Mutating a nanobody against a Psychrosphaera DUF6702 protein

A tyrosine stood out at this site, its aromatic ring lying among the strands that the nanobody (VHH) covered, within reach of all three CDR loops. It belonged to the target, a DUF6702 family protein from an unclassified Psychrosphaera, possibly just one domain of it. Every structure and binding outcome here was computed, and none was measured.

Target sequence: MTYRWFTLIPFLIVLLMSNSAAAHKLKSAFSIVLFNERTGFLEVMHRYSLHDAEEAAQELFKGKSDIIDDPKTQQKFADYIMSNFQIRDENKQPIPLNFVGSQNDAGYFWIYQDYKLTRQYKWIEIKQLALTELWREQMNAVNVENSGQTSTVTFSAGDNWQRVITQVNSKLN

Starting nanobody: QVQLQESGGGLVQAGGSLRLSCAASGSTSGIKVMGWYRQAPGKQREFVAISFGGIIKYAGSVKGRFTISRDNAKNTVYLQMNSLEPEDTAVYYCNVLKGLVDYWGQGTQVTVSA

Predicted starting complex, target first:
Amino acid sequence: MTYRWFTLIPFLIVLLMSNSAAAHKLKSAFSIVLFNERTGFLEVMHRYSLHDAEEAAQELFKGKSDIIDDPKTQQKFADYIMSNFQIRDENKQPIPLNFVGSQNDAGYFWIYQDYKLTRQYKWIEIKQLALTELWREQMNAVNVENSGQTSTVTFSAGDNWQRVITQVNSKLN
Amino acid sequence: QVQLQESGGGLVQAGGSLRLSCAASGSTSGIKVMGWYRQAPGKQREFVAISFGGIIKYAGSVKGRFTISRDNAKNTVYLQMNSLEPEDTAVYYCNVLKGLVDYWGQGTQVTVSA
Repeated sequence: MTYRWFTLIPFLIVLLMSNSAAAHKLKSAFSIVLFNERTGFLEVMHRYSLHDAEEAAQELFKGKSDIIDDPKTQQKFADYIMSNFQIRDENKQPIPLNFVGSQNDAGYFWIYQDYKLTRQYKWIEIKQLALTELWREQMNAVNVENSGQTSTVTFSAGDNWQRVITQVNSKLN
Repeated sequence: QVQLQESGGGLVQAGGSLRLSCAASGSTSGIKVMGWYRQAPGKQREFVAISFGGIIKYAGSVKGRFTISRDNAKNTVYLQMNSLEPEDTAVYYCNVLKGLVDYWGQGTQVTVSA
């Protein structure tokens, strides 16, 4: 496959010409949204690199911010993430996620939310723009897991609500 | 307050298996996040596995070999460790999260001999 070499060469040139941009390309976050049929909860987990969370806290909260050891800073960051991660129903009404907890471990900052489902949804819409106001290169991936199916939506600066079909009426096979 | 009791550690030959258990007691209502961490001599504690309801995450070094599971009726979390390697030798800690507060077990030693 000769085309693989040509593709790699342009990509390497971009990385070499953009040392600051290459560092900003590591600005990413990952979330899972699970419709847990067994418990009846919508479950949400967010993962941020601890390095990015520390840098973001210093920019967002001005002054000395210690996300590693200061519970107040950890709470502020969790609140910021939760306010910048939104899910809404088919009628554009918010699905009010509850804070379950947050923790930092092994180089990551984790935030957990849930919501007791009261009905099925035909679709949901998600917006996850956290940190995109700080870093243009920030890329937020959200996996939506429902009835054994996984849909992925990604967000960059300037993106808006993205729809994910959640109605379980799939054609099996 | 939450108390954690770990069990199931020990000495095993490479390629072998162990099953760790961690029972939570005390003020256990509202505990939704449970996990396993490990610390090898001279190293920092590292993440092994997290369970939050149906969401499960593993460290890359153990993915495919270790399985976290829960028995919510017993407030117990398990770690099934298969295909053990000498690099898995560590003290394994149970962790539960309640809000912002981490609770830790005392740890159980796992030693994998060549």

Numbering runs sequentially along each chain and follows no antibody scheme. The tyrosine was the target's Y112, contacted by the binder's V33 (CDR1), I50 and F52 (CDR2), and L97 (CDR3). A script chose the mutations, all in the binder. Each step was built on and compared with the parent sequence, meaning the best design up to that point.

Step 1. K32P/I50Y changed CDR1 and CDR2 together. K32 had rested on the target's V100 and formed a salt bridge with its D114, while I50 had lain against its W110 and Y112. The model estimated that the pair greatly diminished binding. The pose shifted, P32 held no steady contact, and Y50 met the target's Q103 instead. Losing the charge and enlarging position 50 could both have contributed.

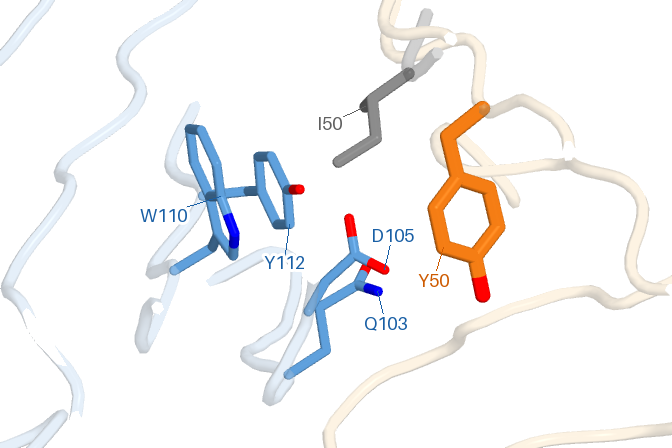
I50Y near target Q103, D105, W110 and Y112, with the old side chain gray, the new one orange and target residues blue. These views use one predicted model apiece and draw its polar contacts as dashes; a bond that most other predictions lack is treated as absent in the text.

Step 2. G54Y put a large ring in CDR2, where the glycine backbone had hydrogen bonded to the target's E43. Carrying it, the complex appeared far less stable in the prediction. No reliable pose emerged. Glycine permits close approach and unusual backbone angles, and this loop may have needed either.

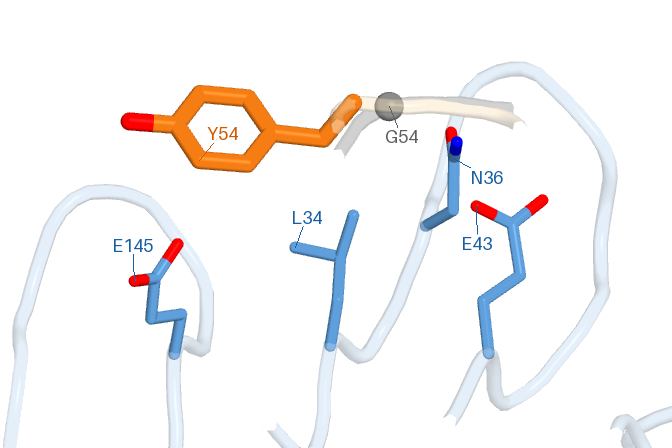
G54Y with target L34, N36, E43 and E145.

Step 3. L97F replaced the CDR3 leucine that had nestled against the target's G101, S102, Q103 and Y112. The binder was now predicted to bind much less readily, and the model could not place it with confidence. Both residues are hydrophobic, so the likely problem was fitting a wide, rigid ring into a space suited to leucine.

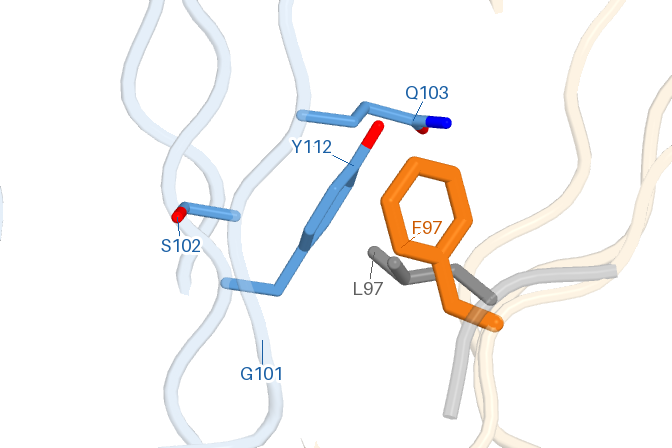
L97F laid onto the earlier design's pose, with target G101, S102, Q103 and Y112.

Step 4. I50F alone altered the isoleucine lying on the target's W110 and Y112. Predicted affinity weakened sharply. F50 kept both partners and also reached the target's M45, but the binder's F52 left target Q113 and its N95 lost a hydrogen bond to target Q103. The ring may have gained its own contact by unsettling the surrounding fit.

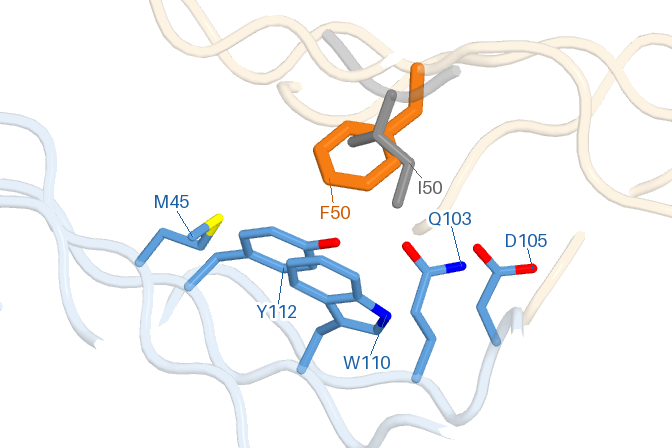
I50F with target M45, Q103, D105, W110 and Y112.

Step 5. K32Y/G54S exchanged the lysine paired with the target's D114 and the glycine bonded to its E43. By the model's estimate, binding fell steeply, and there was no dependable pose to inspect. Tyrosine cannot form the salt bridge and serine has less backbone freedom than glycine, but their effects could not be separated.

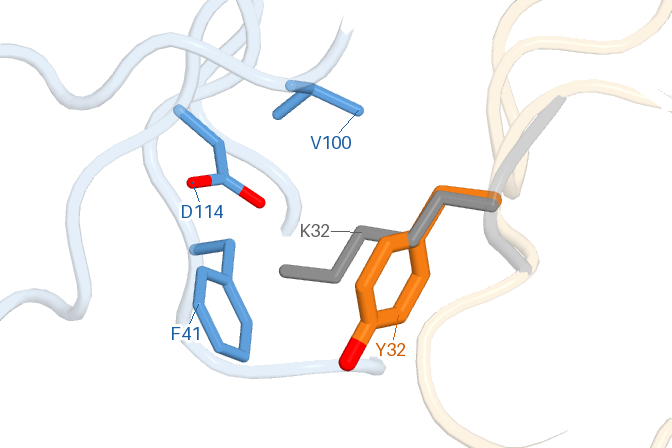
K32Y laid onto the earlier design's pose, with target F41, V100 and D114.

Step 6. G53M added a side chain in CDR2, where glycine had only grazed the target's N36 and E43. The modelled complex appeared more stable, and this became the parent sequence. M53 lay against the target's F41 and E43, suggesting that a flexible, nonpolar chain had filled unused space beside an aromatic ring. The binder's F47 and F52 also gained target W110 and V44, respectively. In CDR3, L100 moved from target Q75 to F99, and the binder's G99 lost its backbone hydrogen bond to target S102.

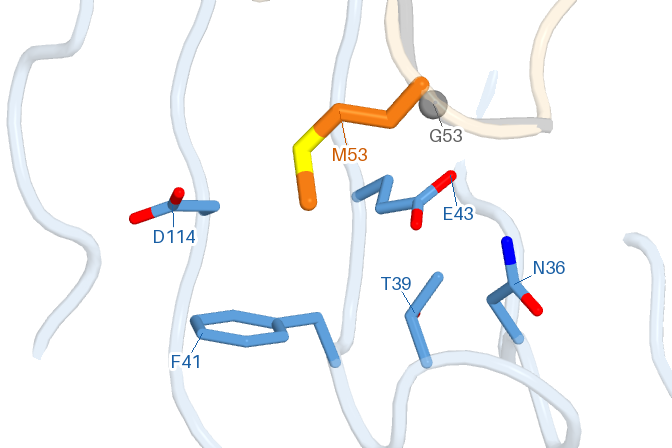
G53M with target N36, T39, F41, E43 and D114.

Step 7. L97A trimmed the leucine that had spanned the target's G101, S102, Q103 and Y112. The resulting binder was expected to bind far less readily. Of those partners, A97 retained only Q103. The binder's G99 gained backbone hydrogen bonds to target V100 and S102, although its D102 lost the bond to target Q103. Together with L97F, this suggested a space that alanine underfilled and phenylalanine overfilled.

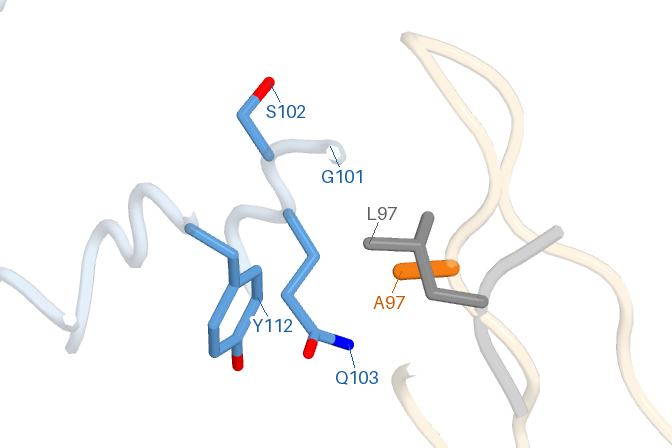
L97A with target G101, S102, Q103 and Y112.

Step 8. I55F changed a CDR2 residue surrounded by the target's I32, L34, E43, V44 and M45. Computed affinity dropped heavily, and the model settled on no convincing arrangement. Isoleucine probably matched this largely hydrophobic patch in a way that a longer, flat side chain could not.

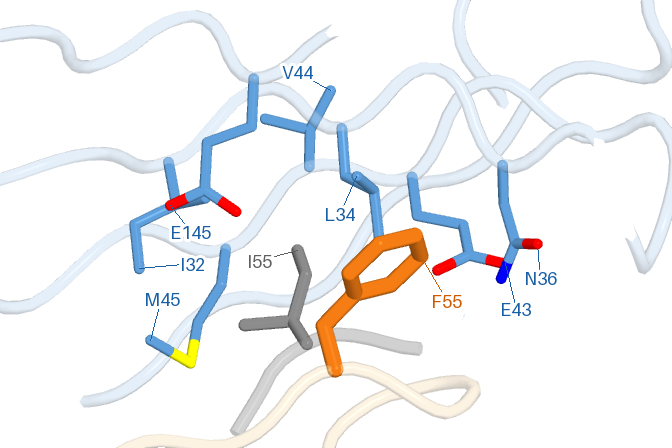
I55F laid onto the earlier design's pose, with target I32, L34, N36, E43, V44, M45 and E145.

Step 9. M53G/G54S removed the methionine resting on the target's F41 and E43 and gave the neighboring glycine, bonded to E43, a small polar side chain. The model estimated much poorer binding. S54 kept the backbone bond, touched the target's L34 and hydrogen bonded to its N36, while G53 again only skimmed the surface. Undoing G53M presumably explained some of the loss, and the serine's new contacts did not make up for it.

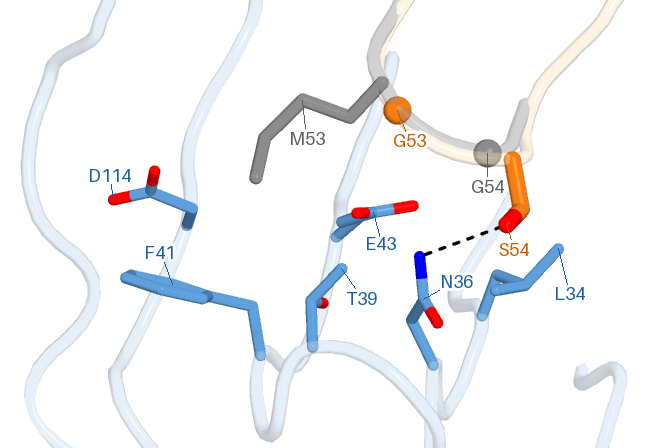
M53G/G54S with target L34, N36, T39, F41, E43 and D114.

Step 10. I50L moved a branch point in the side chain that, in this parent sequence, contacted the target's W110. Carrying it, the predicted complex looked far less stable. L50 touched both W110 and Y112 of the target, while the binder's F52 and K57 lost target Q113 and W110, respectively. These modest changes did not explain so large a drop, though all the variants at position 50 were consistent with a need for isoleucine's particular shape.

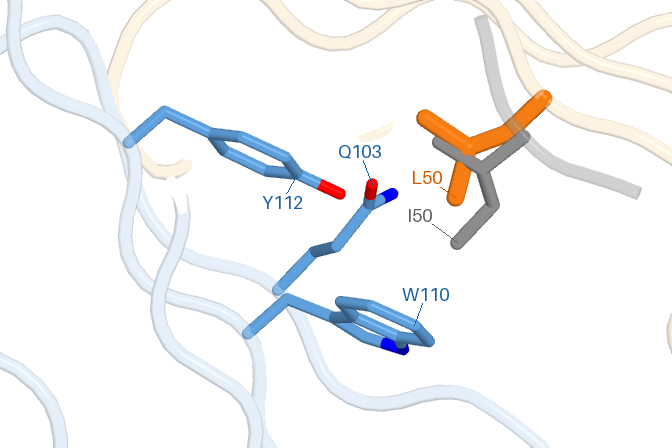
I50L with target Q103, W110 and Y112.

Step 11. K32V/M53G took away the lysine on the target's V100 and D114 and the methionine on its F41 and E43. The binder was predicted to engage much less readily and had no trustworthy pose. This sequence was simply the starting design plus K32V. Since the start had docked with G53, the comparison pointed to the lysine, plausibly its salt bridge, as an anchor.

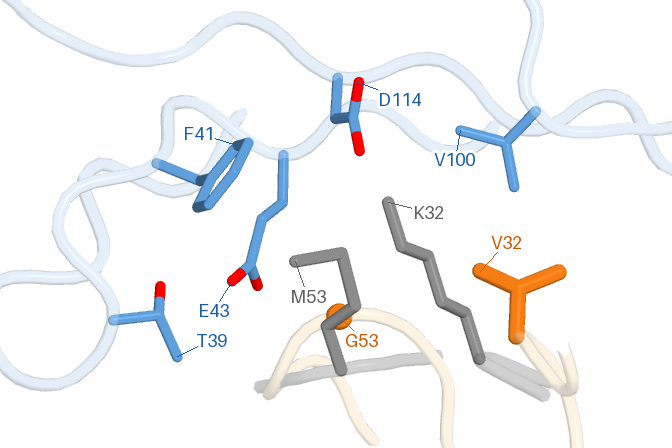
K32V/M53G laid onto the earlier design's pose, with target T39, F41, E43, V100 and D114.

Step 12. G99I/L100F enlarged adjacent CDR3 residues. The glycine had brushed the target's V100 and G101, and the leucine had leaned on its F99. Modelled affinity was greatly weakened, with no clear docking position. A branched residue at 99 might have kept the loop from lying along the target strand, but the phenylalanine's share was unknown.

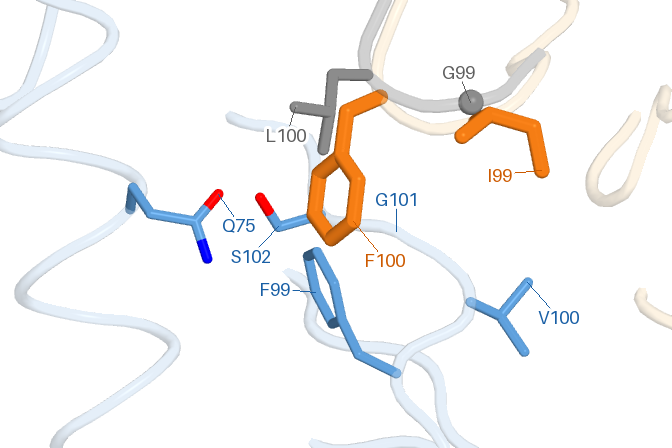
G99I/L100F laid onto the earlier design's pose, with target Q75, F99, V100, G101 and S102.

Step 13. V33L/L97Y enlarged two residues that both touched the target's Y112, with L97 also covering its G101 through Q103. The model estimated a large loss of binding and offered no firm pose. An aromatic ring at 97 had already fared badly alone, so the tyrosine could have been enough, leaving V33L hard to judge.

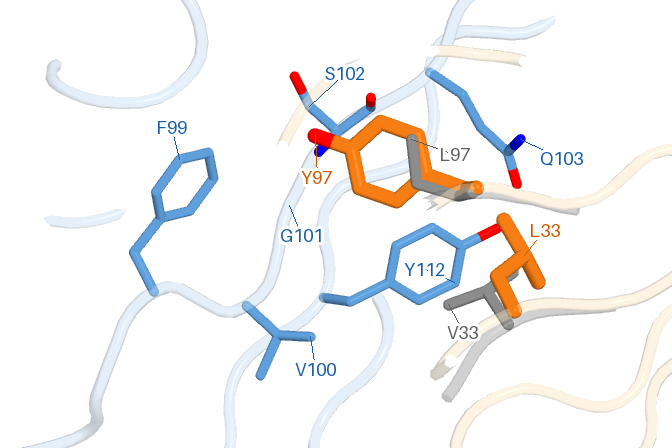
V33L/L97Y laid onto the earlier design's pose, with target F99, V100, G101, S102, Q103 and Y112.

Step 14. L100W/D102P replaced the CDR3 leucine on the target's F99 and the aspartate hydrogen bonded to its Q103. With both mutations, the computed complex appeared more stable, and this became the parent sequence. W100 spread over the target's F99 and S102 and its helical Q75 and A78, while P102 rested against target Q103. The binder's G99 regained its backbone bond to target S102. Broader packing or a loop stiffened by proline could have helped, but neither mutation was tested alone.

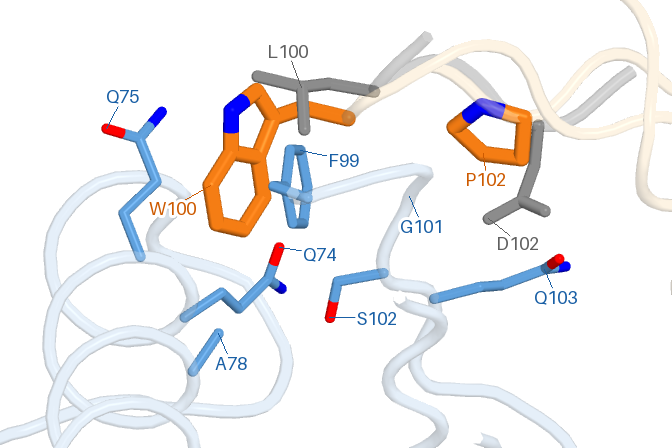
L100W/D102P with target Q74, Q75, A78, F99, G101, S102 and Q103.

Step 15. L97M/G99V altered the leucine on the target's G101 through Q103 and Y112, plus the glycine whose backbone now bonded to its V100 and S102. The binder was expected to bind far less readily. M97 kept only target S102 and Q103, and V99 lost the backbone bonds, merely brushing target V100. The binder's R45 also lost a salt bridge to target D105. Either mutation could have disturbed the close fit of CDR3 along the strand.

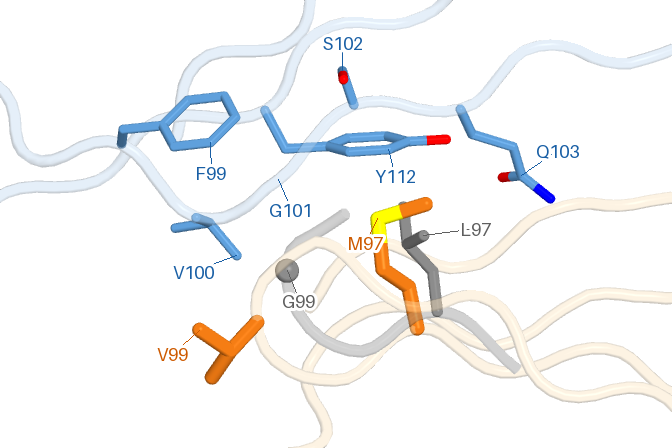
L97M/G99V with target F99, V100, G101, S102, Q103 and Y112.

Step 16. W100I shrank the tryptophan that had covered the target's Q75, A78, F99 and S102. Predicted affinity stayed about the same, and the parent sequence was retained. I100 touched only target F99. The ring's wider reach therefore seemed dispensable, which hinted, without proving it, that P102 mattered to the earlier gain.

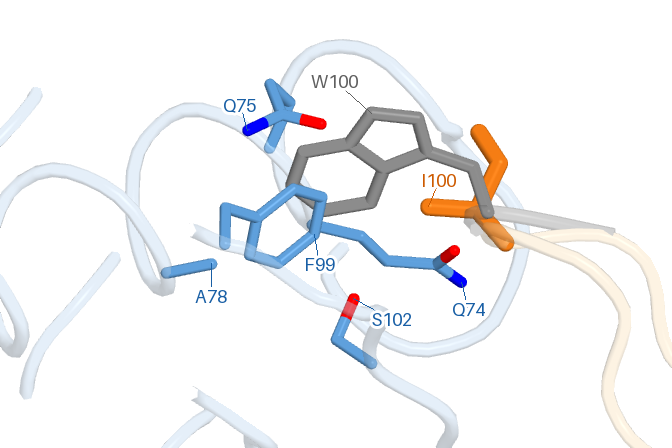
W100I with target Q74, Q75, A78, F99 and S102.

Step 17. I55F/W100T changed the isoleucine on the target's I32, L34 and E43 through M45, along with the tryptophan between its F99 and the helix. The model estimated greatly diminished binding and found no credible pose. I55F had done the same alone, so this revealed little about threonine at 100.

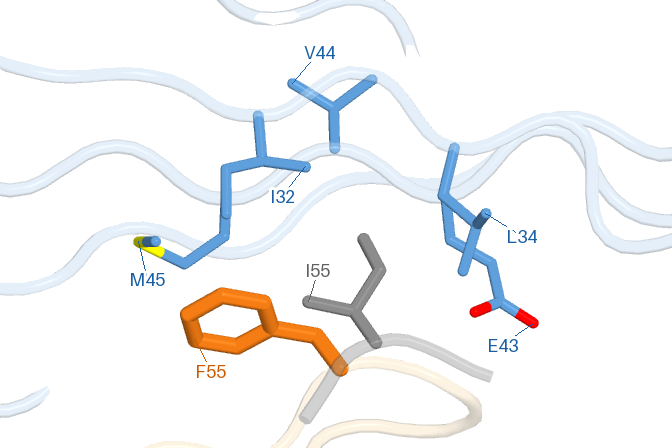
I55F with target I32, L34, E43, V44 and M45.

The best design overall came from step 14 and carried G53M/L100W/D102P. It had a confidently modelled interface and was predicted to bind far better than the start.

Final nanobody: QVQLQESGGGLVQAGGSLRLSCAASGSTSGIKVMGWYRQAPGKQREFVAISFMGIIKYAGSVKGRFTISRDNAKNTVYLQMNSLEPEDTAVYYCNVLKGWVPYWGQGTQVTVSA

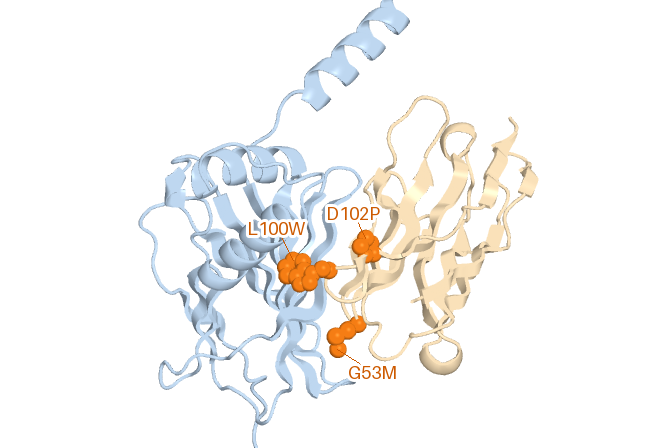
The whole final complex, with the target pale blue, the binder pale orange and side chains that differ from the start as orange spheres.

For this target, the predictions favored closely fitted aliphatic side chains at the core: binder I50 on target W110 and Y112, I55 on the patch around target L34 and M45, and L97 between target Y112 and the G101 to Q103 stretch. Binder V33 and F52 also lay on target Y112, though neither was tested alone. Around that core, they favored a lysine at binder position 32 facing target D114, and a methionine at 53 against target F41. Glycine appeared best at binder positions 54 and 99, whose backbones bonded to the target, although 99 was only changed in pairs. Binder position 100 accepted either tryptophan or isoleucine on target F99 when accompanied by proline at 102.

The changes to avoid, by these predictions, were aromatic rings at binder positions 50, 54, 55 and 97, shortening L97, and giving up K32. Even leucine was a poor substitute at 50, and extra contacts at a mutated residue did not by themselves mean better predicted binding.